The target is an orphan protein from Pseudoalteromonas tunicata, or possibly one domain of it.

Target sequence: MKTISIIILFGLLSGCSDPVVPQETVVKQVQETQLTQYKTATSALVEQIKANHNTQEIELQAQQLVNLSKGIIDDFLVVYPQCEAYLSALKQAADTIPTLPLADIESGYHADGRLPAFSDPNCYHAKDLLVHPATVQAIAKLGFNEPHLREQAQNELIEVLAHFSQVEMAIKKHSL

Starting nanobody, numbered sequentially: EVQLVESGGGLVQAGGSLRLSCVASGIDIGDNGLAWYRQPPGNERDWVATIGRSLTNYADSVKGRFTVSRDNAKNTLYLQMNSLEPEDTATYYCWDRNNNIWGQGTLVTVSS

The two are predicted to dock like this:
Amino acid sequence: MKTISIIILFGLLSGCSDPVVPQETVVKQVQETQLTQYKTATSALVEQIKANHNTQEIELQAQQLVNLSKGIIDDFLVVYPQCEAYLSALKQAADTIPTLPLADIESGYHADGRLPAFSDPNCYHAKDLLVHPATVQAIAKLGFNEPHLREQAQNELIEVLAHFSQVEMAIKKHSL
Amino acid sequence: EVQLVESGGGLVQAGGSLRLSCVASGIDIGDNGLAWYRQPPGNERDWVATIGRSLTNYADSVKGRFTVSRDNAKNTLYLQMNSLEPEDTATYYCWDRNNNIWGQGTLVTVSS
């Protein structure tokens, strides 16, 4: 079988042994994988925070959600190109956001003080897929010694699942 | 350092085909949203096509004639242009959303 792909199995090695995969099938497979990974990883991270797992591990998992959100946002921007300036500015700030004080994250990225204007409220759903796990990453850097920080981190991830549902619906509706 | 290098432009007769390439370095093209734009002589850059992680979209003027794709192993974005018209004459640019980086462009001239 294909052994050269990242999952290993979709390659163009040797003769007629490799099936031709229709482009529609490949597109649906990639889309389902990234959406499923985000949803599953978000739910798992909520449980890790509740179970008081290692804070460095929680930070790494939150960073991985931020990275997954970038690909989901790129597909969202195919569907909602009017969100381009807003979400591109957000993606360009992705590595900076988790280094900021929590108050600056709130004013700059939850309340959009550092983001360009936009006209379509659907843009917020996609923004929150990045900003919420980036906020959890910032909280993990502070540590969970204070109960309100652990509760805040859990709430950030629980809230993002509602936004994820809106983004997932938009992306799947426009699939070939 | 992020760099995008377009190639494949040239002179072609109307009805003909060209395939443009955009070779990326400093990024993993499979992880980024990318687009093709074009700038007709004396005009602003116009959007042509966008490729996300799994979705694509096209300007109305090129739908059905142009196809955007990428080859992750070669770190290369492609634009297949079929049924070319003189109005497709432009300098074509690839664009990386994450870094806001443009290539240098490749000129396509479609003669009638």

The structures and binding effects described here, however plausible, were computed rather than measured.

## Round 1: positions 55 and 98

The starting design, the first reference, received Leu55→Tyr and Asn98→Leu. In CDR2, Leu55 had packed against target Asp75 and Val78, its backbone hydrogen-bonding to Asp75. In CDR3, Asn98 had hydrogen-bonded to target Lys91.

The variant was predicted to bind far worse, and no reliable pose emerged. Tyrosine may have been too bulky, and leucine's side chain could not replace asparagine's hydrogen bond.

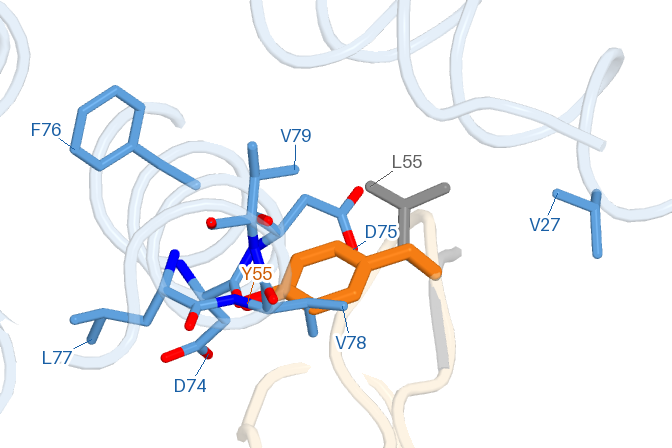
Leu55→Tyr overlaid on the reference pose near target Asp75 and Val78, with the old side chain gray, the new one orange and target residues blue. In every panel, a dashed line is a polar contact in that particular model; the text goes by what most predictions agree on, which may be fewer bonds.

## Round 2: positions 54, 55 and 57

Ser54→Glu, Leu55→Asp and Asn57→Ser all fell in CDR2. Ser54 had touched target Val30 and Gln31 and hydrogen-bonded to Asp75. Leu55 had covered Asp75 and Val78, while Asn57 only grazed Val78.

Computed binding dropped steeply, leaving no dependable pose. Replacing a hydrophobic contact with a carboxylate beside target Asp75 was a plausible cause.

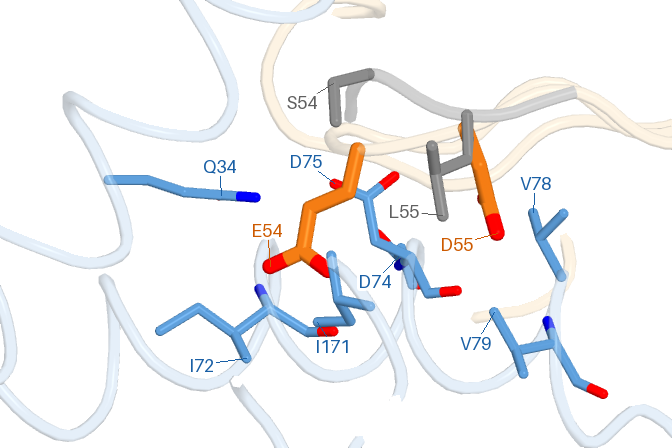
Leu55→Asp and Ser54→Glu overlaid on the reference pose near target Gln34, Asp75 and Val78.

## Round 3: positions 53 and 55

Arg53→Leu was paired with Leu55→Thr. Arg53, in CDR2, had rested against target Gln34 and Gly71. Its backbone, like that of Leu55, bonded to Asp75.

This design was expected to be a much weaker binder and could not be placed with confidence. It may have missed a positive charge near the acidic helix, or leucine's hydrophobic cover over target Val78.

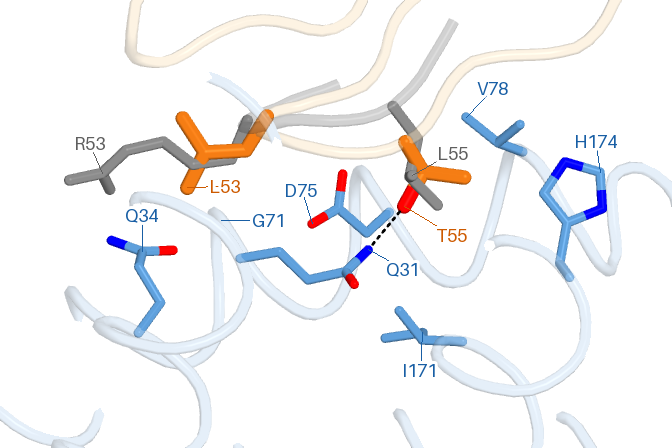
Leu55→Thr and Arg53→Leu beside target Gln34, Gly71, Asp75 and Val78.

## Round 4: positions 52 and 53

Gly52→Ser altered a residue that skimmed target Asp74, Asp75 and Val78. Arg53→Tyr replaced its neighbour against target Gln34 and Gly71.

The pair was predicted to bind worse, with an uncertain pose. Position 52 may have had little room for a side chain, though losing the arginine could equally have mattered.

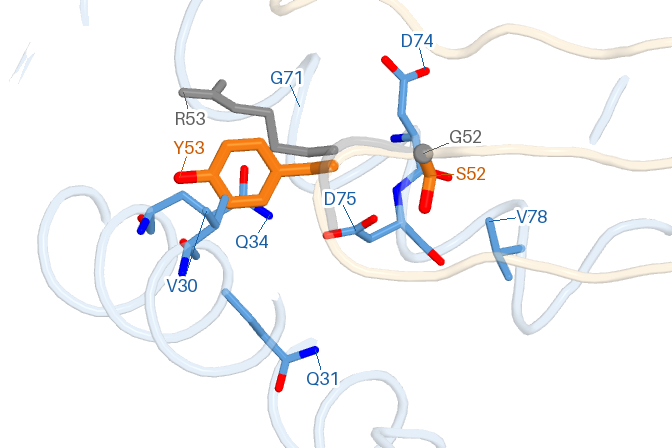
Arg53→Tyr and Gly52→Ser overlaid on the reference pose near target Gln34, Gly71, Asp74 and Asp75.

## Round 5: positions 50 and 54

Thr50→Met lengthened a CDR2 residue that had scarcely reached target Val78. Ser54→Glu replaced the serine touching target Val30, Gln31 and Asp75.

Computed binding went up, and this became the reference. Met50 packed against Val78, while Glu54 kept only the backbone bond to Asp75. Binder Asn57 gained contact with target His174, and binder Arg97 lost its contacts with Ser88 and Gln92. The added packing may have outweighed those losses. Glu54 was evidently tolerable, pointing suspicion in round 2 toward the other mutations.

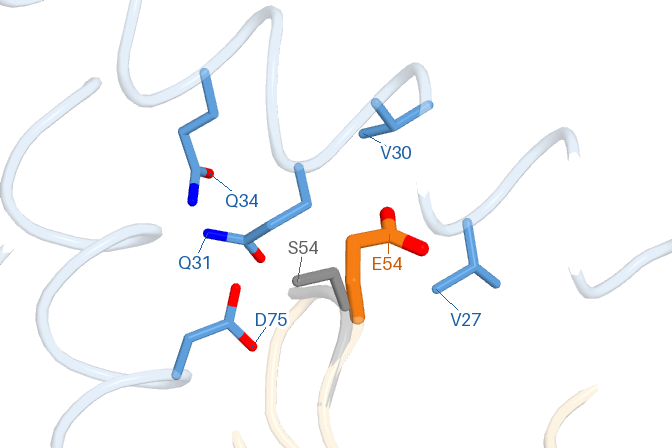
Ser54→Glu beside target Val30, Gln31, Gln34 and Asp75.

## Round 6: positions 52 and 54

Gly52→Tyr came with Glu54→Arg. The glycine had lain lightly against target Asp74, Asp75 and Val78, and the glutamate's backbone had bonded to Asp75.

Much weaker binding was predicted, and no convincing pose was found. Although arginine might seem suited to an acidic surface, an aromatic ring in glycine's place could have crowded the loop off the helix.

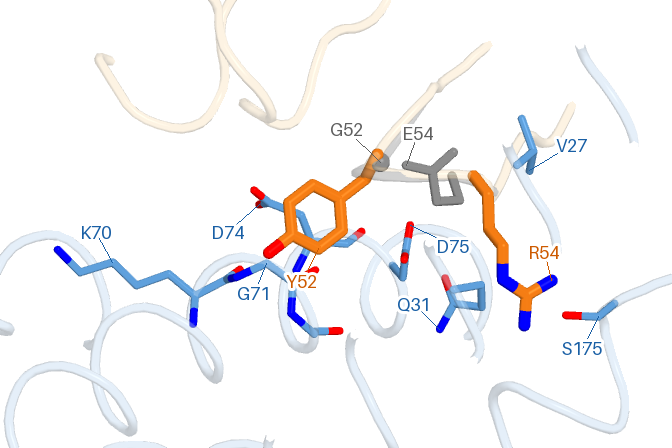
Glu54→Arg and Gly52→Tyr overlaid on the reference pose near target Gly71, Asp74 and Asp75.

## Round 7: positions 28, 50 and 55

This round combined Asp28→Thr, Met50→Thr and Leu55→Val. Asp28, in CDR1, had no consistent target contact. Met50 had packed on target Val78, and Leu55 on Asp75, Val78 and His174.

The variant was expected to be a far stronger binder and became the reference. Thr50 and Val55 kept those packing partners, and Thr28 still made no lasting contact, but the pose shifted. Binder Ile51 now met target Leu176, while binder Glu54 packed on target Thr33 and formed a backbone-to-backbone bond with Leu176. The binder gave up Gly33's bond to Asp74, Trp95's packing on Glu84 and Arg97's salt bridge to Asp74.

The shorter valine may have let CDR2 settle against the target's C-terminal tail, although no mutation was tested alone.

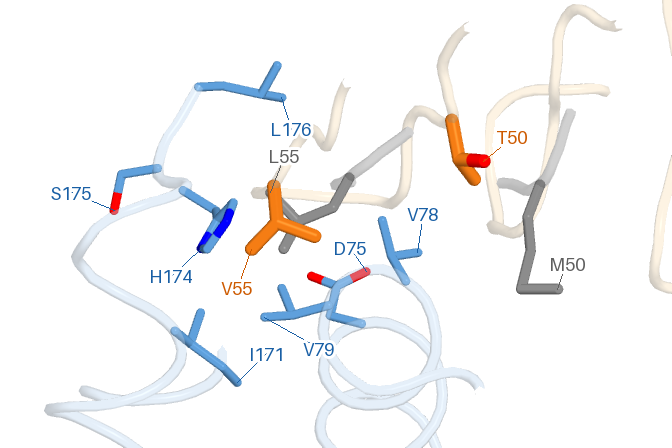
Leu55→Val and Met50→Thr beside target Asp75, Val78, His174 and Leu176.

## Round 8: positions 53, 57 and 97

The mutations were Arg53→Ile, Asn57→Asp and Arg97→Phe. Arg53's backbone had bonded to target Asp75, and Asn57 had packed against and hydrogen-bonded to Val78 and His174. Arg97, in CDR3, had bonded to Asp74's backbone and formed a salt bridge with Glu84.

Computed binding fell sharply, without a trustworthy pose. Removing two positive charges and adding a negative one probably suited this acidic site poorly.

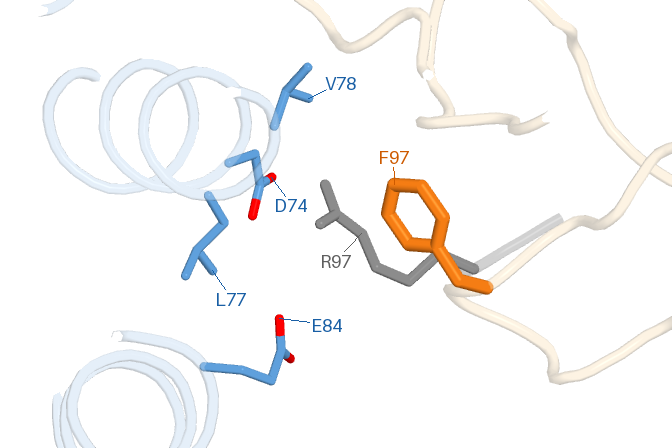
Arg97→Phe overlaid on the reference pose near target Asp74, Leu77 and Glu84.

## Round 9: positions 33 and 56

Gly33→Thr changed a CDR1 residue that by now had no persistent contact. Thr56→Ser trimmed a CDR2 residue that packed on target Leu176 and bonded backbone to backbone with His174.

The result was predicted to bind better and took over as the reference. Binder Thr33 just brushed target Asp74 and Val78. Ser56 kept the His174 bond but lost the Leu176 packing. These contacts did not explain the gain.

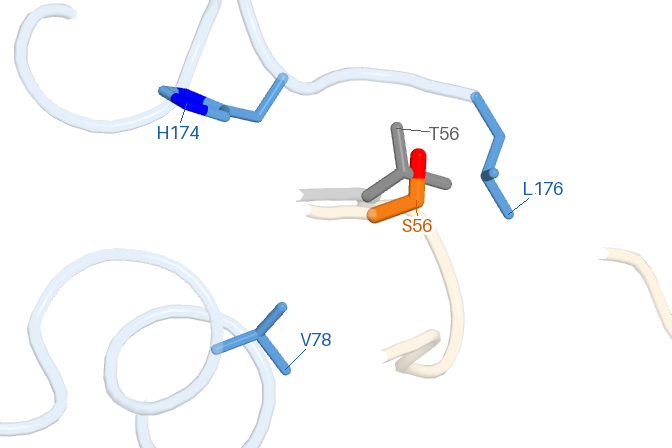
Thr56→Ser beside target Val78, His174 and Leu176.

## Round 10: positions 33, 52 and 57

Thr33→Lys and Gly52→Asp replaced binder residues that only grazed the target around Val78. Asn57→Gly removed a side chain that packed on target Val78 and His174 and bonded to Val78's backbone.

A much weaker binder was expected, and it adopted a different pose. Lys33 formed a salt bridge with target Asp128 and bonded to His110 and Tyr124, but sat near the like-charged Lys127. Asp52 also bonded to Tyr124, and Gly57 made no stable contact. Losing the asparagine and placing an acid near target Asp75 may have disfavoured the original site.

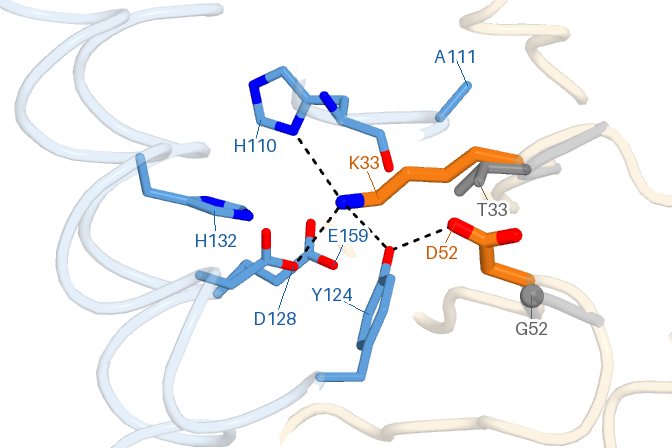
Thr33→Lys and Gly52→Asp near target His110, Tyr124 and Asp128, with the old binder overlaid on the new pose.

## Round 11: positions 54, 55 and 56

Glu54→Ser, Val55→Gly and Ser56→Thr changed consecutive CDR2 residues. Glu54 had engaged target Thr33, Gln34, Asp75 and Leu176. Val55 had packed on Asp75, Val78 and His174, and Ser56 had bonded to His174's backbone.

Predicted binding was far poorer, and the pose was unresolved. Glycine likely removed central packing and loosened the loop, while serine could not match glutamate's reach toward Gln34.

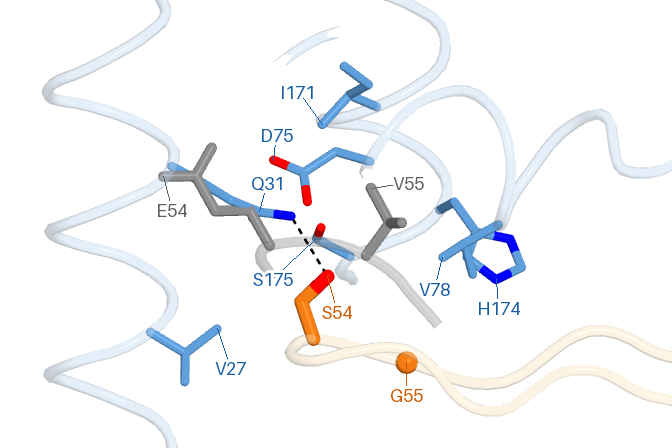
Glu54→Ser and Val55→Gly beside target Asp75, Val78 and His174.

## Round 12: positions 54, 55 and 97

Glu54→Arg and Val55→Phe replaced the pair lying between target Gln34, Asp75, Val78 and the tail. Arg97→Ser removed the salt-bridge partner of target Glu84.

Computed binding went down substantially. In a shifted pose, Arg54 hardly reached target Asp75, Phe55 packed on Val78, His174 and Ser175, and Ser97 bonded to Lys91. Binder Ile51, Arg53 and Ser56 lost their respective contacts with Leu176, Asp75 and His174. The larger side chains may have pried CDR2 out of position.

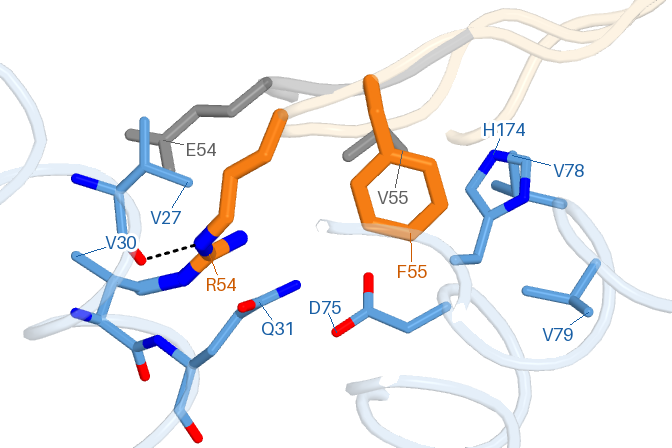
Glu54→Arg and Val55→Phe near target Asp75, Val78 and His174, with the old binder overlaid on the new pose.

## Round 13: positions 50 and 51

Thr50→Asp and Ile51→Val altered the CDR2 residues packing on target Val78 and Leu176, respectively.

The variant was predicted to bind much worse and lacked a credible pose. A charge against Val78 was probably costly, and valine may have fallen short of Leu176.

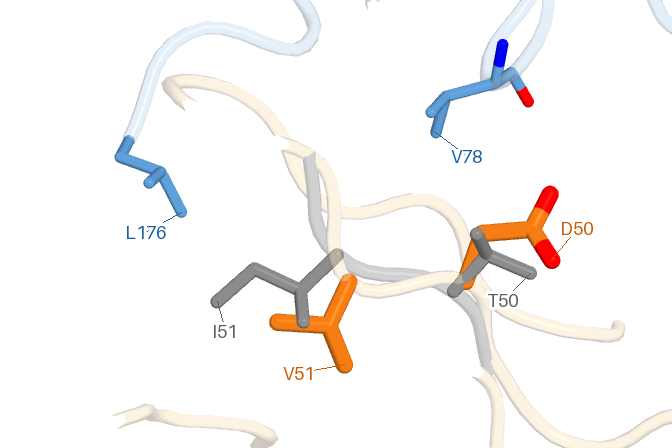
Thr50→Asp and Ile51→Val overlaid on the reference pose near target Val78 and Leu176.

## Round 14: positions 55 and 56

Val55→Leu and Ser56→Thr restored two starting residues. Val55 had sat against target Asp75, Val78 and His174, with Ser56 bonded to His174's backbone.

This was expected to be a considerably weaker binder. Leu55 added contact with target Ser175 and Thr56 still bonded to His174, but the pose moved. New contacts included binder Trp47 on target Pro81 and a salt bridge from binder Arg53 to Asp75. However, Ile51 left Leu176, Glu54 left target Thr33, and Arg53 lost its backbone bond. Two extra carbons apparently sufficed to disturb a close fit.

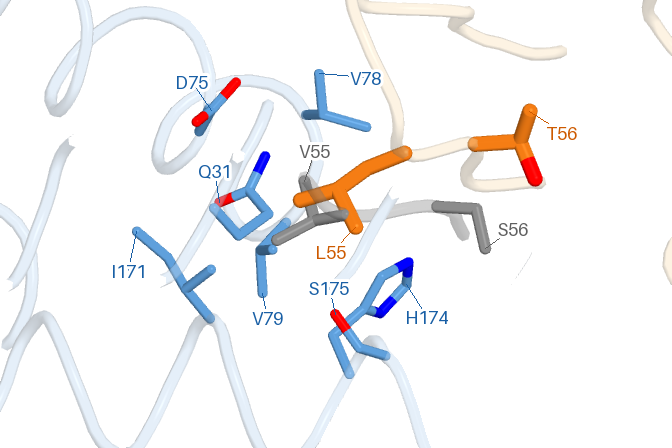
Val55→Leu and Ser56→Thr beside target Asp75, Val78, His174 and Ser175.

## Round 15: positions 53, 55 and 97

Arg53→Met, Val55→Pro and Arg97→Asn were introduced together. The arginines had bonded to target Asp75 and to Asp74 and Glu84, respectively, while Val55 packed between helix and tail.

Computed binding declined greatly, and no clear pose remained. Proline may have distorted CDR2, and asparagine could not sustain the salt bridge.

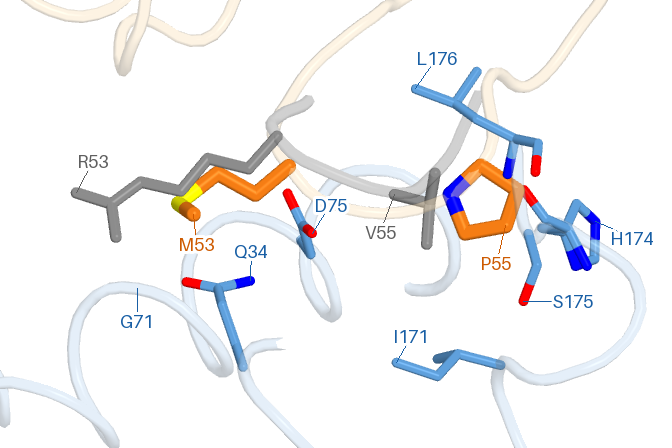
Arg53→Met and Val55→Pro overlaid on the reference pose near target Gln34, Asp75 and His174.

## Round 16: positions 33, 55 and 97

The binder received Thr33→Ile, Val55→Gly and Arg97→Leu. Its threonine had brushed target Asp74 and Val78, its valine had packed on Asp75, Val78 and His174, and its arginine had held Asp74 and Glu84.

It was predicted to bind far worse, in another pose altogether. Ile33 packed on target Leu100, Tyr109 and Arg114, Leu97 lay against Gln92, Ala93 and Thr96, and Gly55 barely reached the surface. Losing both central packing and the salt bridge probably released the original site.

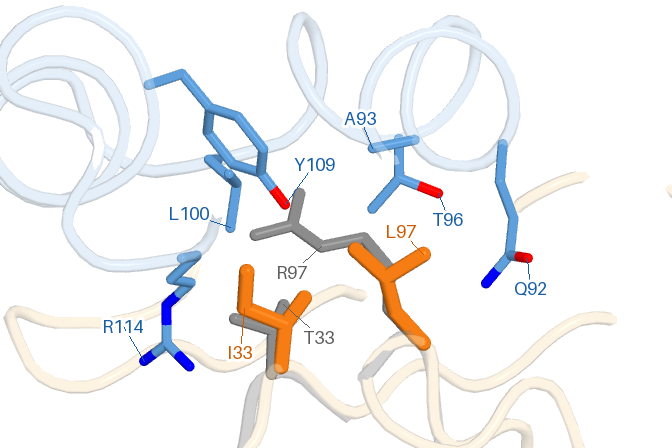
Arg97→Leu and Thr33→Ile near target Gln92, Thr96, Leu100 and Tyr109, with the old binder overlaid on the new pose.

## What the predictions favour

The round 9 design was the best overall, carrying Asp28→Thr, Gly33→Thr, Ser54→Glu, Leu55→Val and Thr56→Ser. It was predicted to bind far better than the start, with a confidently modelled interface.

Final sequence: EVQLVESGGGLVQAGGSLRLSCVASGITIGDNTLAWYRQPPGNERDWVATIGREVSNYADSVKGRFTVSRDNAKNTLYLQMNSLEPEDTATYYCWDRNNNIWGQGTLVTVSS

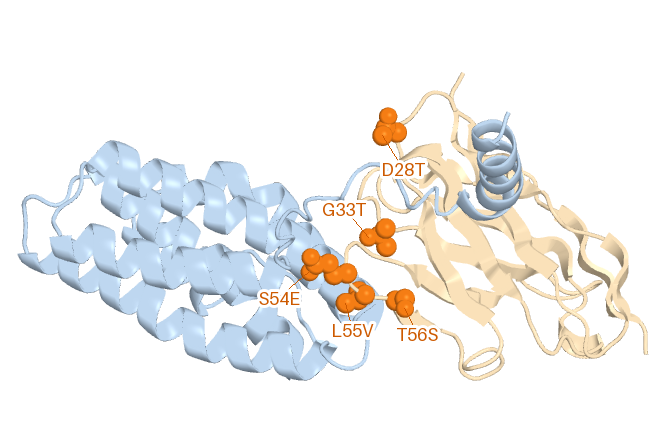
The final complex, with the target pale blue, the binder pale orange and side chains that differ from the start as orange spheres.

The predictions favoured a compact CDR2 fitted between the target's Asp75–Val78 helical surface and its His174–Leu176 tail. Packing came from an uncharged residue at binder position 50, isoleucine at 51 and valine at 55. Glycine at 52 and serine at 56 kept the loop slim, and the backbones of 53, 54 and 56 supplied hydrogen bonds. Glu54 reached target Thr33 and Gln34 despite the nearby negative charge of Asp75. Asn57 bonded to Val78's backbone, and Arg97 paired with Glu84.

Changes to avoid, on these predictions, were side chains at 52, bulk or glycine at 55, aspartates facing Asp75 or Val78, and loss of Arg53 or Arg97. Because every round combined mutations, these preferences remained inferences about individual positions.